Fitting a nanobody to a putative pre-16S rRNA nuclease

The chemical problem at this site is that hydrophobic side chains, charges and exposed backbone lie close together. A binder has to cover the nonpolar surface while replacing the hydrogen bonds that the polar groups would otherwise make with water. The target is a putative pre-16S rRNA nuclease from Clostridia, and the binder is a 113-residue nanobody.

Target sequence: MVAKKILGVDYGEARTGLAYSDALGLYAVGMGNVKGYNLEKAAEEIVKKAKEIGAELIVIGKPFNMNFTAGEKVEKVTELARIIGTLCDIPIDFYDERLTTVSAHQILQTSGVRAKNRKGVVDSLAAELILQGYMDRQKNITK

Starting nanobody: QVQLQESGGGLVQPGGSLRLSCAASGTILYRFSMGWYRQAPGKERELVASIASKGRAVYAESVEGRFTISRDNVKNTLYLQMNSLKPEDTAMYYCRDNIYDSWGQGTQVTVSS

Predicted structure:
């Protein structure tokens, strides 16, 4: 099966940003966020959204420290992936968040989005950047 | 700790077949998604195929219909069956445990006339 329907995930403790690939598999589109107090609730919501869009692959942003050491967020992302794997049979891949060259905050600041509205949009845009970077790499667009 | 060892690469003519193996120790493969990746000279590593914990697989568009990912949970081994090989498939092939950021050493696949 060729993965054209991909769900992108930017895990956060209060909110998890989501994005999906468009019908042609060319562009990532932000789809808001889900709430979860713990990893199990976040995983349940992610799986719900993945099934809703018919996702064939889930791509999760993997946050690395600048010195490549594992942090608490990396450990939580790893456990999130394990829980998702118990709830569905959709393959999971990771994308190194350090490979994105533009932060969501920088894009929103240059686009004129008001500061009070940025938080919800930032979560979705971060997932969009992760998923777009992943899709571009898989097509060898950015060597 | 996770240890991964790839094997089965080699030199093959266009249209030929190879079967890659990835033996794993220190983890249980069926608990996580696993994948095969490749890197040609001057290019980034790309996902070739991934298999979910319960067995559903996805493939890169460039290999769809020619490659089959599978695993043997008893032997704790991941496989990649590669048919109808093309020169464009020439690369170093790796299996990876993305969750623990572990890579094998790679096995070279060279497809040349």
């Amino acid at each position: 099966m060729v993965a054209k329907k991909i769900l992108g995930v930017d895990y956060g403790e209060a909110r998890t940003g989501l994005a999906y690939s468009d019908a042609l598999g060319l562009y990532a589109v932000g789809m808001g966020n889900v709430k979860g107090y713990n990893l199990e609730k976040a995983a349940e919501e992610i799986v719900k959204k993945a099934k809703e869009i018919g996702a064939e692959l889930i791509v999760i942003g993997k946050p690395f420290n600048m010195n490549f050491t594992a942090g608490e967020k990396v450990e939580k992302v790893t456990e999130l992936a394990r829980i998702i794997g118990t709830l569905c049979d959709i393959p999971i891949d990771f994308y190194d968040e350090r490979l994105t060259t533009v932060s969501a905050h920088q894009i929103l600041q240059t686009s004129g989005v008001r500061a009070k509205n940025r938080k919800g949009v930032v979560d979705s845009l971060a997932a969009e950047l992760i998923l777009q970077g992943y899709m571009d790499r898989q097509k060898n667009i950015t060597k | 700790q996770v240890q991964l060892q790839e094997s089965g690469g080699g030199l093959v003519q266009p249209g030929g077949s190879l079967r890659l193996s990835c033996a794993a120790s220190g983890t249980i493969l069926y608990r996580f998604s696993m994948g095969w990746y490749r890197q040609a000279p001057g290019k980034e590593r790309e996902l070739v195929a991934s298999i979910a914990s319960k067995g559903r697989a996805v493939y890169a568009e460039s290999v769809e219909g020619r490659f089959t990912i599978s695993r043997d949970n008893v032997k704790n081994t991941l496989y990649l069956q590669m048919n109808s090989l093309k020169p464009e498939d020439t690369a170093m092939y790796y299996c990876r445990d993305n969750i623990y950021d572990s890579w094998g050493q790679g096995t070279q696949v060279t497809v040349s006339s």

All structures and binding outcomes here are predicted, not measured. Numbering runs sequentially along each chain, without an antibody scheme, and residues belong to the nanobody unless assigned to the target.

At the start, CDR2 lies against the target loop carrying D89 and P91. CDR1 meets target R82 and I92, CDR3 reaches target T78 and F94, and the framework hydrogen bonds to target D93 and Q138. Each variant is made from the best design so far, called the parent.

1. The predicted interface for A52->G is likely worse than the parent's. In CDR2, A52 rests against target D89 and P91. Glycine removes the methyl group and frees the backbone, either of which could matter, but the variant has no reliable docked position from which to judge.

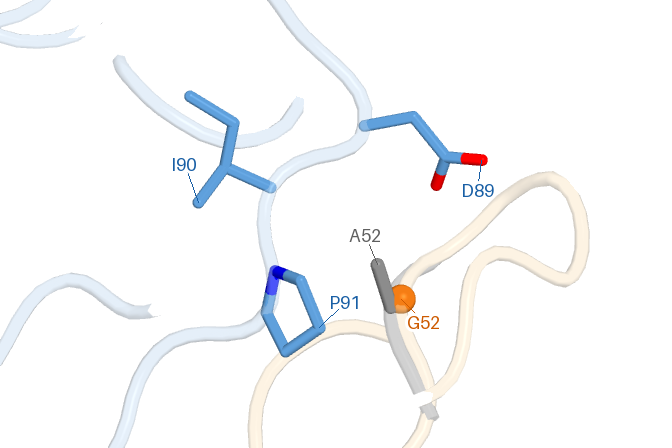
A52->G beside target D89, I90 and P91, with the old side chain in gray, the new in orange and target residues in blue. Throughout, dashed lines are the polar contacts of just the one model drawn; the discussion ignores those that don't recur across predictions.

2. Combining A52->G with R56->N gives a predicted regression from the parent. R56, also in CDR2, lies against target D89 and hydrogen bonds to it through its own backbone. Asparagine could keep that bond but is shorter and uncharged. The complex is uncertain, and the effect of R56->N is not isolated.

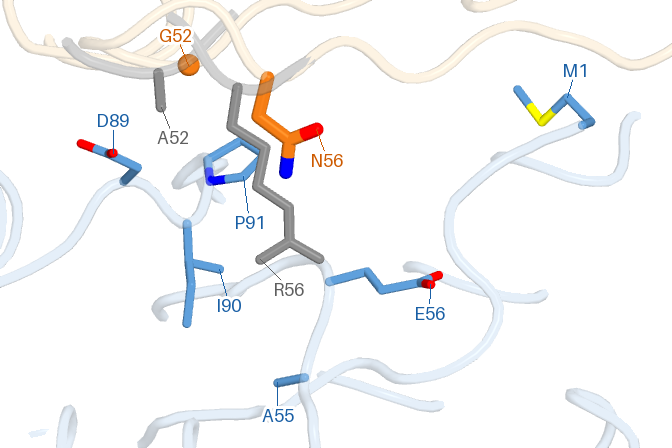
R56->N and A52->G with target E56, D89 and P91.

3. Per the model, binding after A52->R and N98->V moves downward. In the parent, A52 sits against target D89 and P91, and N98 in CDR3 touches target F94. Arginine may crowd the loop, while valine gives up a polar amide. With no dependable pose, neither can be singled out.

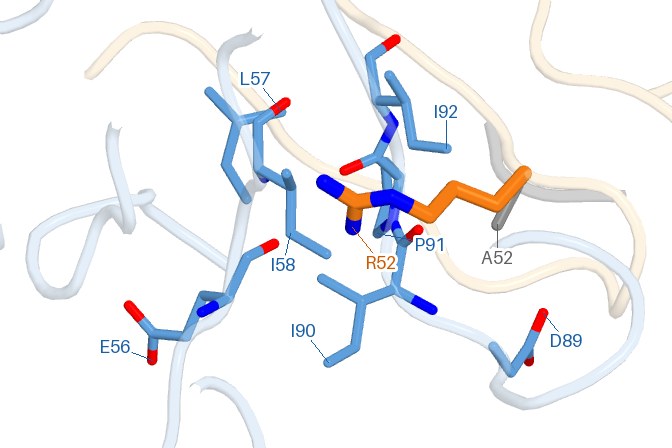
A52->R laid onto the parent's pose, near target E56, D89 and P91.

4. With K54->P, the modelled interface is likely poorer than the parent's. This CDR2 lysine hydrogen bonds to the backbone of target T86, while its own backbone bonds to target D89. Proline has neither the side-chain amine nor a backbone NH, which may explain why the variant finds no settled placement.

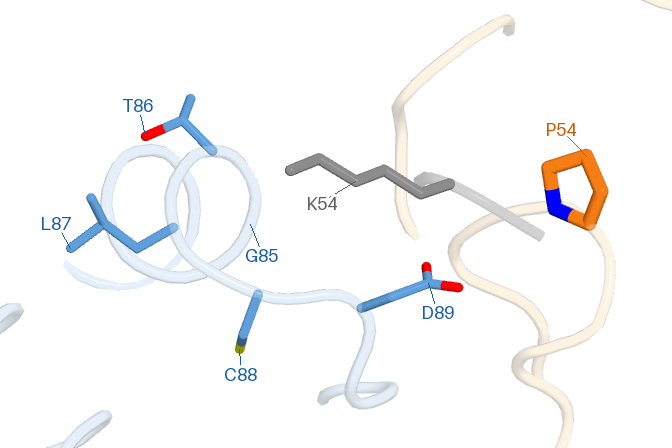
K54->P laid onto the parent's pose, near target G85, T86 and D89.

5. R56->H is a predicted step back from the parent. Histidine is shorter than arginine and mostly neutral, so it is plausibly a poorer neighbour for the acidic target D89. Its own contacts cannot be assigned with confidence.

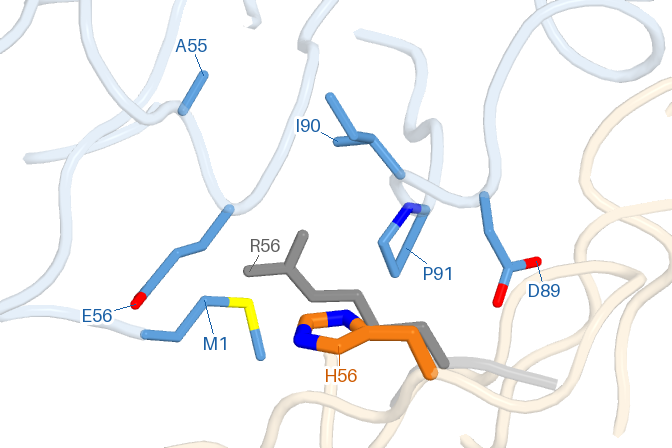
R56->H with target A55, E56 and D89.

6. Computed binding falls after G55->Y. The parent's CDR2 glycine only grazes target D89, so there is little direct contact to lose. The tyrosine variant has no trustworthy pose; the ring may not fit, or the turn may need backbone angles that favor glycine.

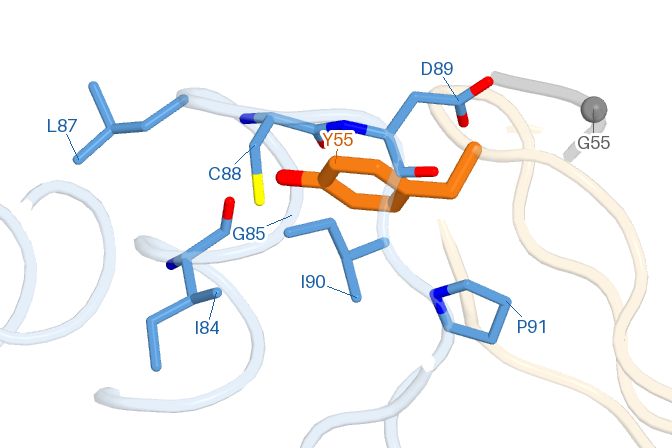
G55->Y laid onto the parent's pose, near target G85, C88 and D89.

7. The predicted interface for R56->Q is likely worse than the parent's. Glutamine keeps some of arginine's length and can donate hydrogen bonds, yet no convincing complex emerges. Taken with histidine, this suggests that positive charge or full reach matters beside target D89.

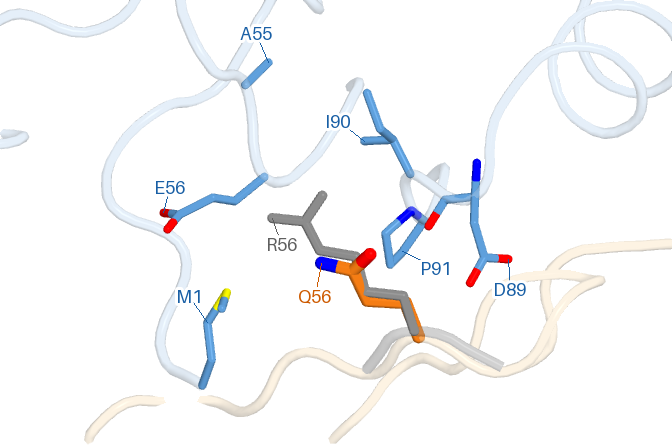
R56->Q with target E56, D89 and I90.

8. F32->Q with A52->W is a computed regression. In CDR1, F32 leans on target R82, and glutamine replaces that ring with an amide. Tryptophan puts a large ring where a methyl met target D89 and P91. Crowding is a reasonable guess, but the docking is uncertain and the mutations are not separated.

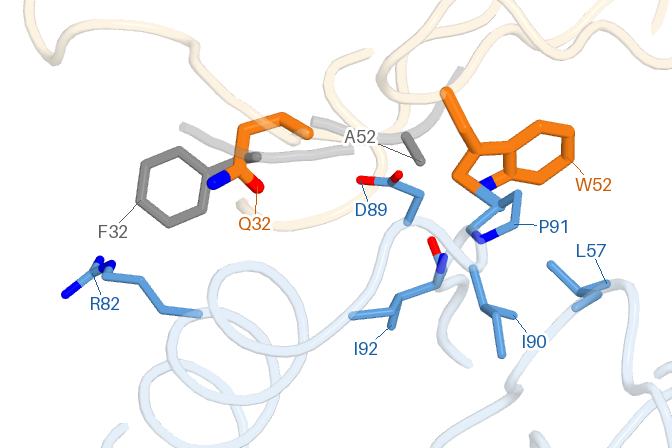
A52->W and F32->Q with target R82, D89 and P91.

9. Per the model, V58->E moves binding downward. V58 in CDR2 covers a small nonpolar patch formed by target A3 and P91. The glutamate variant cannot be placed reliably, perhaps because a carboxylate there would shed water without gaining a partner.

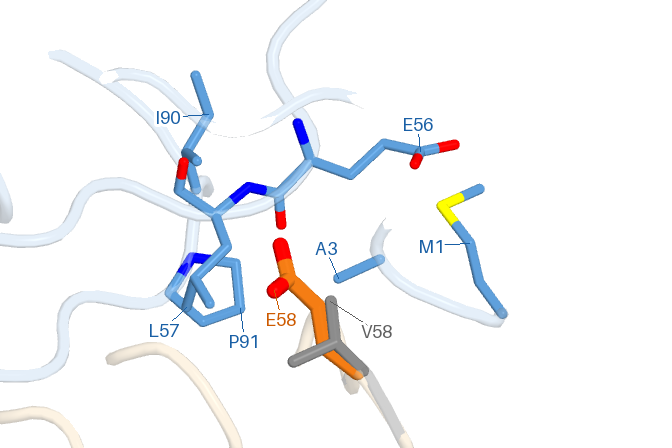
V58->E laid onto the parent's pose, near target A3, E56 and P91.

10. For N98->R, the modelled interface is likely weaker than the parent's. N98 lies against F94 on a target strand. A long, charged side chain may be hard to fit so close to that strand, though there is no firm pose to confirm it.

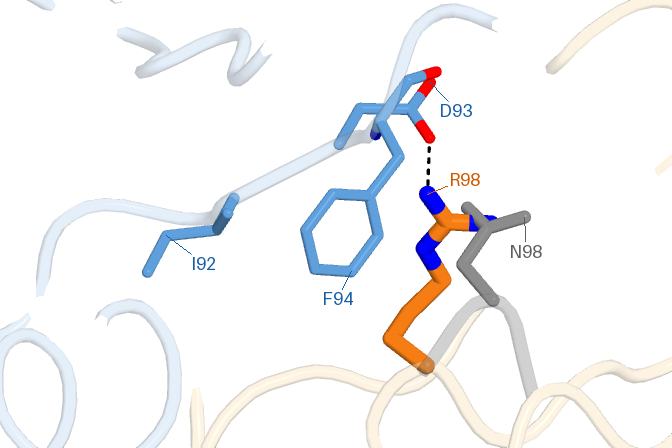
N98->R with target I92, D93 and F94.

11. S53->Y is a predicted setback, so the starting design remains the parent. The hydroxyl of S53 in CDR2 hydrogen bonds to the backbone of target G85. Tyrosine carries its hydroxyl much farther out and probably cannot reproduce that geometry. Its contacts are unresolved.

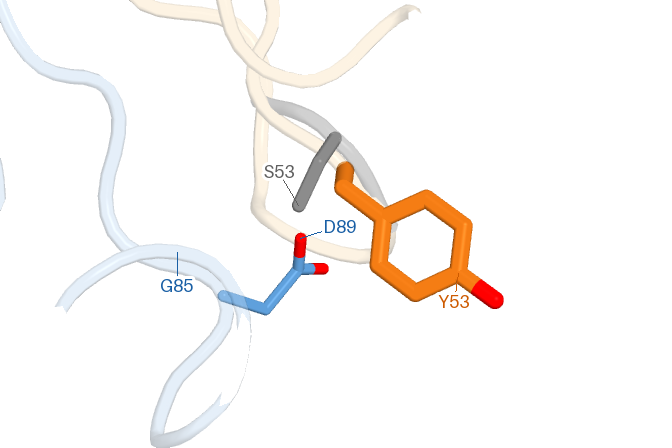
S53->Y laid onto the parent's pose, near target G85 and D89.

12. Modelled binding after L29->S and F32->P moves sharply upward, and this variant becomes the parent. Position 29 in CDR1 has no lasting target contact as either residue. Where F32 leaned on target R82, P32 sits against target G85, whose lack of a side chain allows a close approach. CDR3 gains contacts too: I99 with target A81 and I92, and Y100 with target T78. Proline may stiffen CDR1 and let CDR3 seat more snugly, but the credit belongs to the pair, since neither mutation is tested alone.

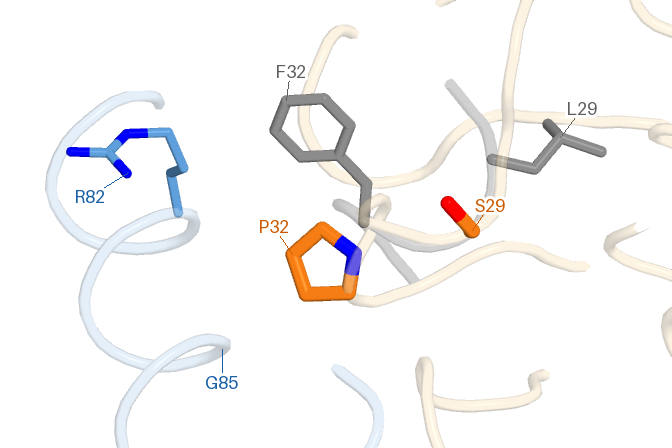
F32->P and L29->S with target R82 and G85.

13. On this parent, the predicted interface for A52->G is likely about equal, and the mutation is not kept. Glycine only brushes target D89 and P91, where alanine packed. Meanwhile R56 gains a hydrogen bond to the backbone of target A55 and contact with target I90, which may compensate. Compared with variant 1, the cost of losing the methyl appears to depend on the rest of the interface.

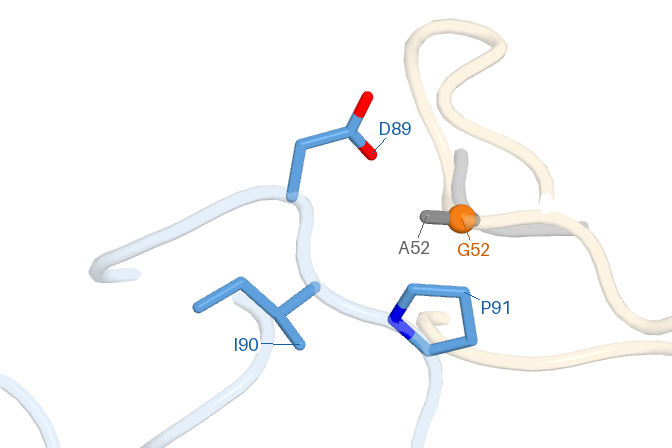
A52->G with target D89, I90 and P91.

14. K54->F with V58->R is a large predicted regression. In the parent, K54 lies against target D89 and bonds to it through the backbone, while V58 covers target V2, A3 and P91. The pair removes a positive charge beside an acid and adds one on a nonpolar patch. Either could explain the loss of a credible pose.

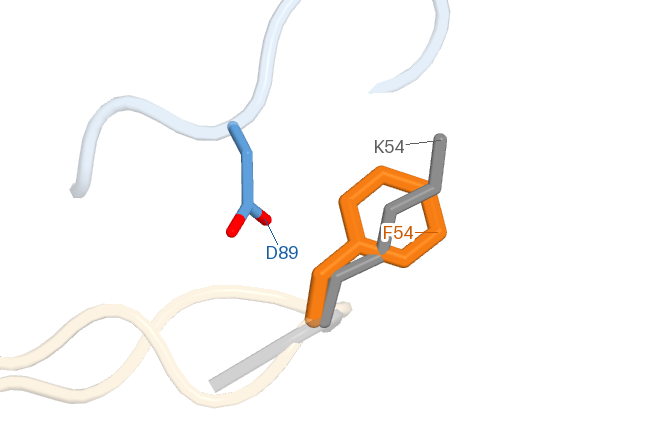
K54->F laid onto the parent's pose, near target D89.

15. Computed binding after R56->I and D101->F drops steeply, leaving no dependable complex. Isoleucine is another shorter, neutral replacement for the arginine beside target D89. D101 in CDR3 only skims target K62, but phenylalanine would remove any attraction between their charges. The result fits the other position 56 variants, although both mutations may contribute.

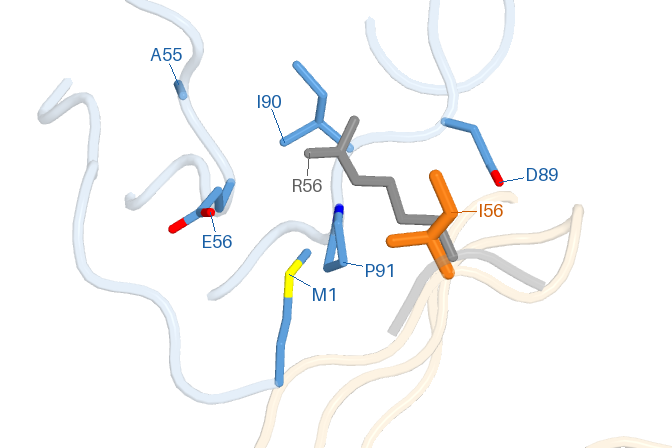
R56->I with target E56, D89 and P91.

16. The predicted interface for Y30->S is likely better than the parent's, and the mutation is carried forward. Neither tyrosine nor serine at this CDR1 position holds a consistent contact with the target, so the contacts do not explain the gain. An effect on loop shape is possible.

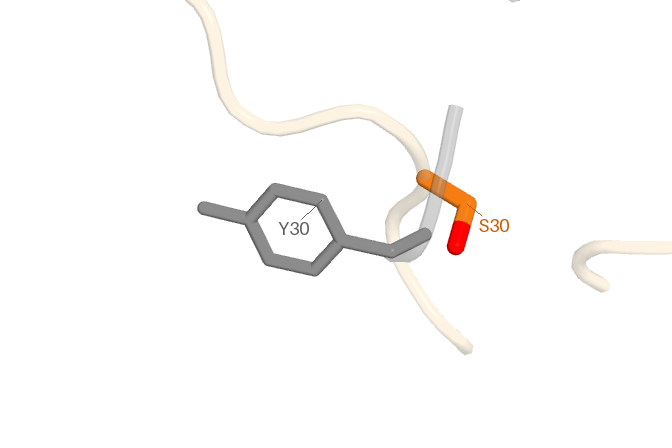
Y30->S, with no target residue close enough to be drawn.

17. S50->R with A52->W is a large computed regression from the parent. In CDR2, S50 just reaches target P91, and A52 fits against target D89 and P91. Two bulky replacements may hold the surfaces apart, though the variant cannot be docked confidently and their separate effects are unknown.

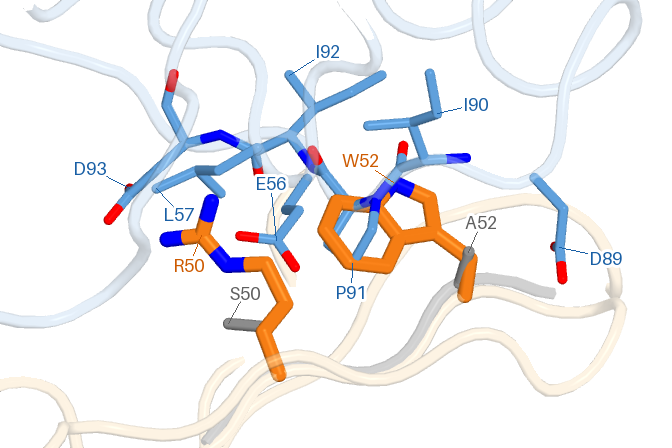
A52->W and S50->R laid onto the parent's pose, near target D89, P91 and D93.

18. Per the model, binding after V58->R and I99->K moves far downward. V58 covers target A3 and P91, while I99 nestles against target A81, I92 and F94. No reliable pose remains. Both mutations put a charge on nonpolar surface, a plausible cause that cannot be pinned on either alone.

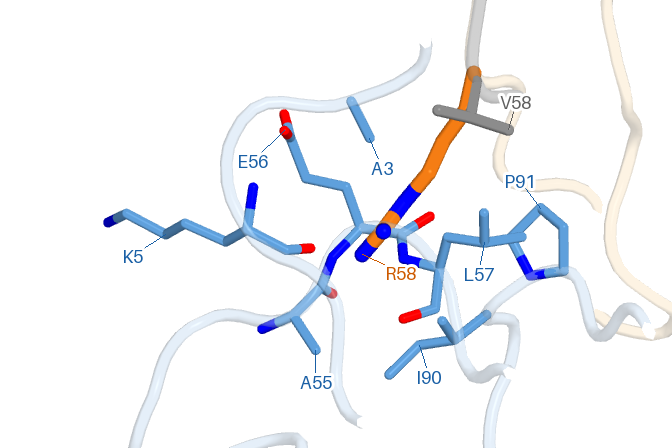
V58->R laid onto the parent's pose, near target A3, K5 and P91.

The best design overall is variant 16, which carries L29->S, Y30->S and F32->P. It is predicted to bind far better than the start, with moderate confidence in the modelled interface.

Final nanobody: QVQLQESGGGLVQPGGSLRLSCAASGTISSRPSMGWYRQAPGKERELVASIASKGRAVYAESVEGRFTISRDNVKNTLYLQMNSLKPEDTAMYYCRDNIYDSWGQGTQVTVSS

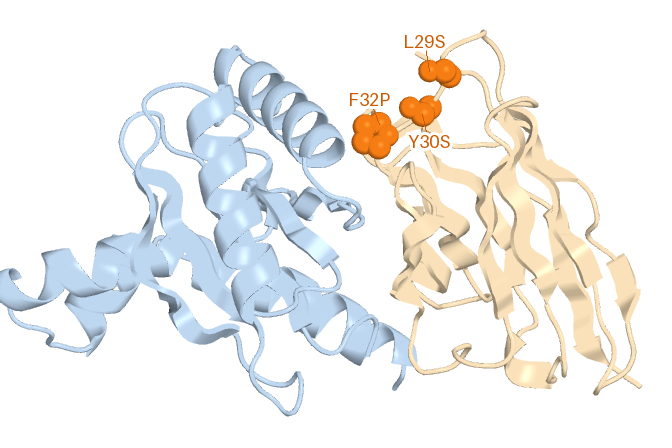
The whole final complex, with the target in pale blue, the nanobody in pale orange and side chains that differ from the start as orange spheres.

The predictions favor a binder that wraps target D89 in backbone hydrogen bonds, here from S53, K54, G55 and R56. Along the adjoining strand, S33 and N98 bond to the backbone of target I92, while target D93 takes a hydrogen bond from Y37 and a salt bridge from R96. Nonpolar packing comes from V58 on target A3 and P91, I99 on target A81, I92 and F94, and Y100 on target T78. The framework adds a salt bridge from E44 to target R137 and hydrogen bonds from E46 and L47 to target Q138, though no variant tests these.

For side chains, the predictions favor small residues at 52, 53 and 55, lysine at 54, arginine at 56, a compact polar residue at 98 and aliphatic residues at 58 and 99. In CDR1 they favor serine at 30, and serine at 29 together with proline at 32. They disfavor added bulk at the small CDR2 positions, proline at 54, shorter neutral residues at 56, arginine at 98 and charge on the nonpolar patches, although the evidence against bulk at 50 and 52 and charge at 99 comes only from paired mutations.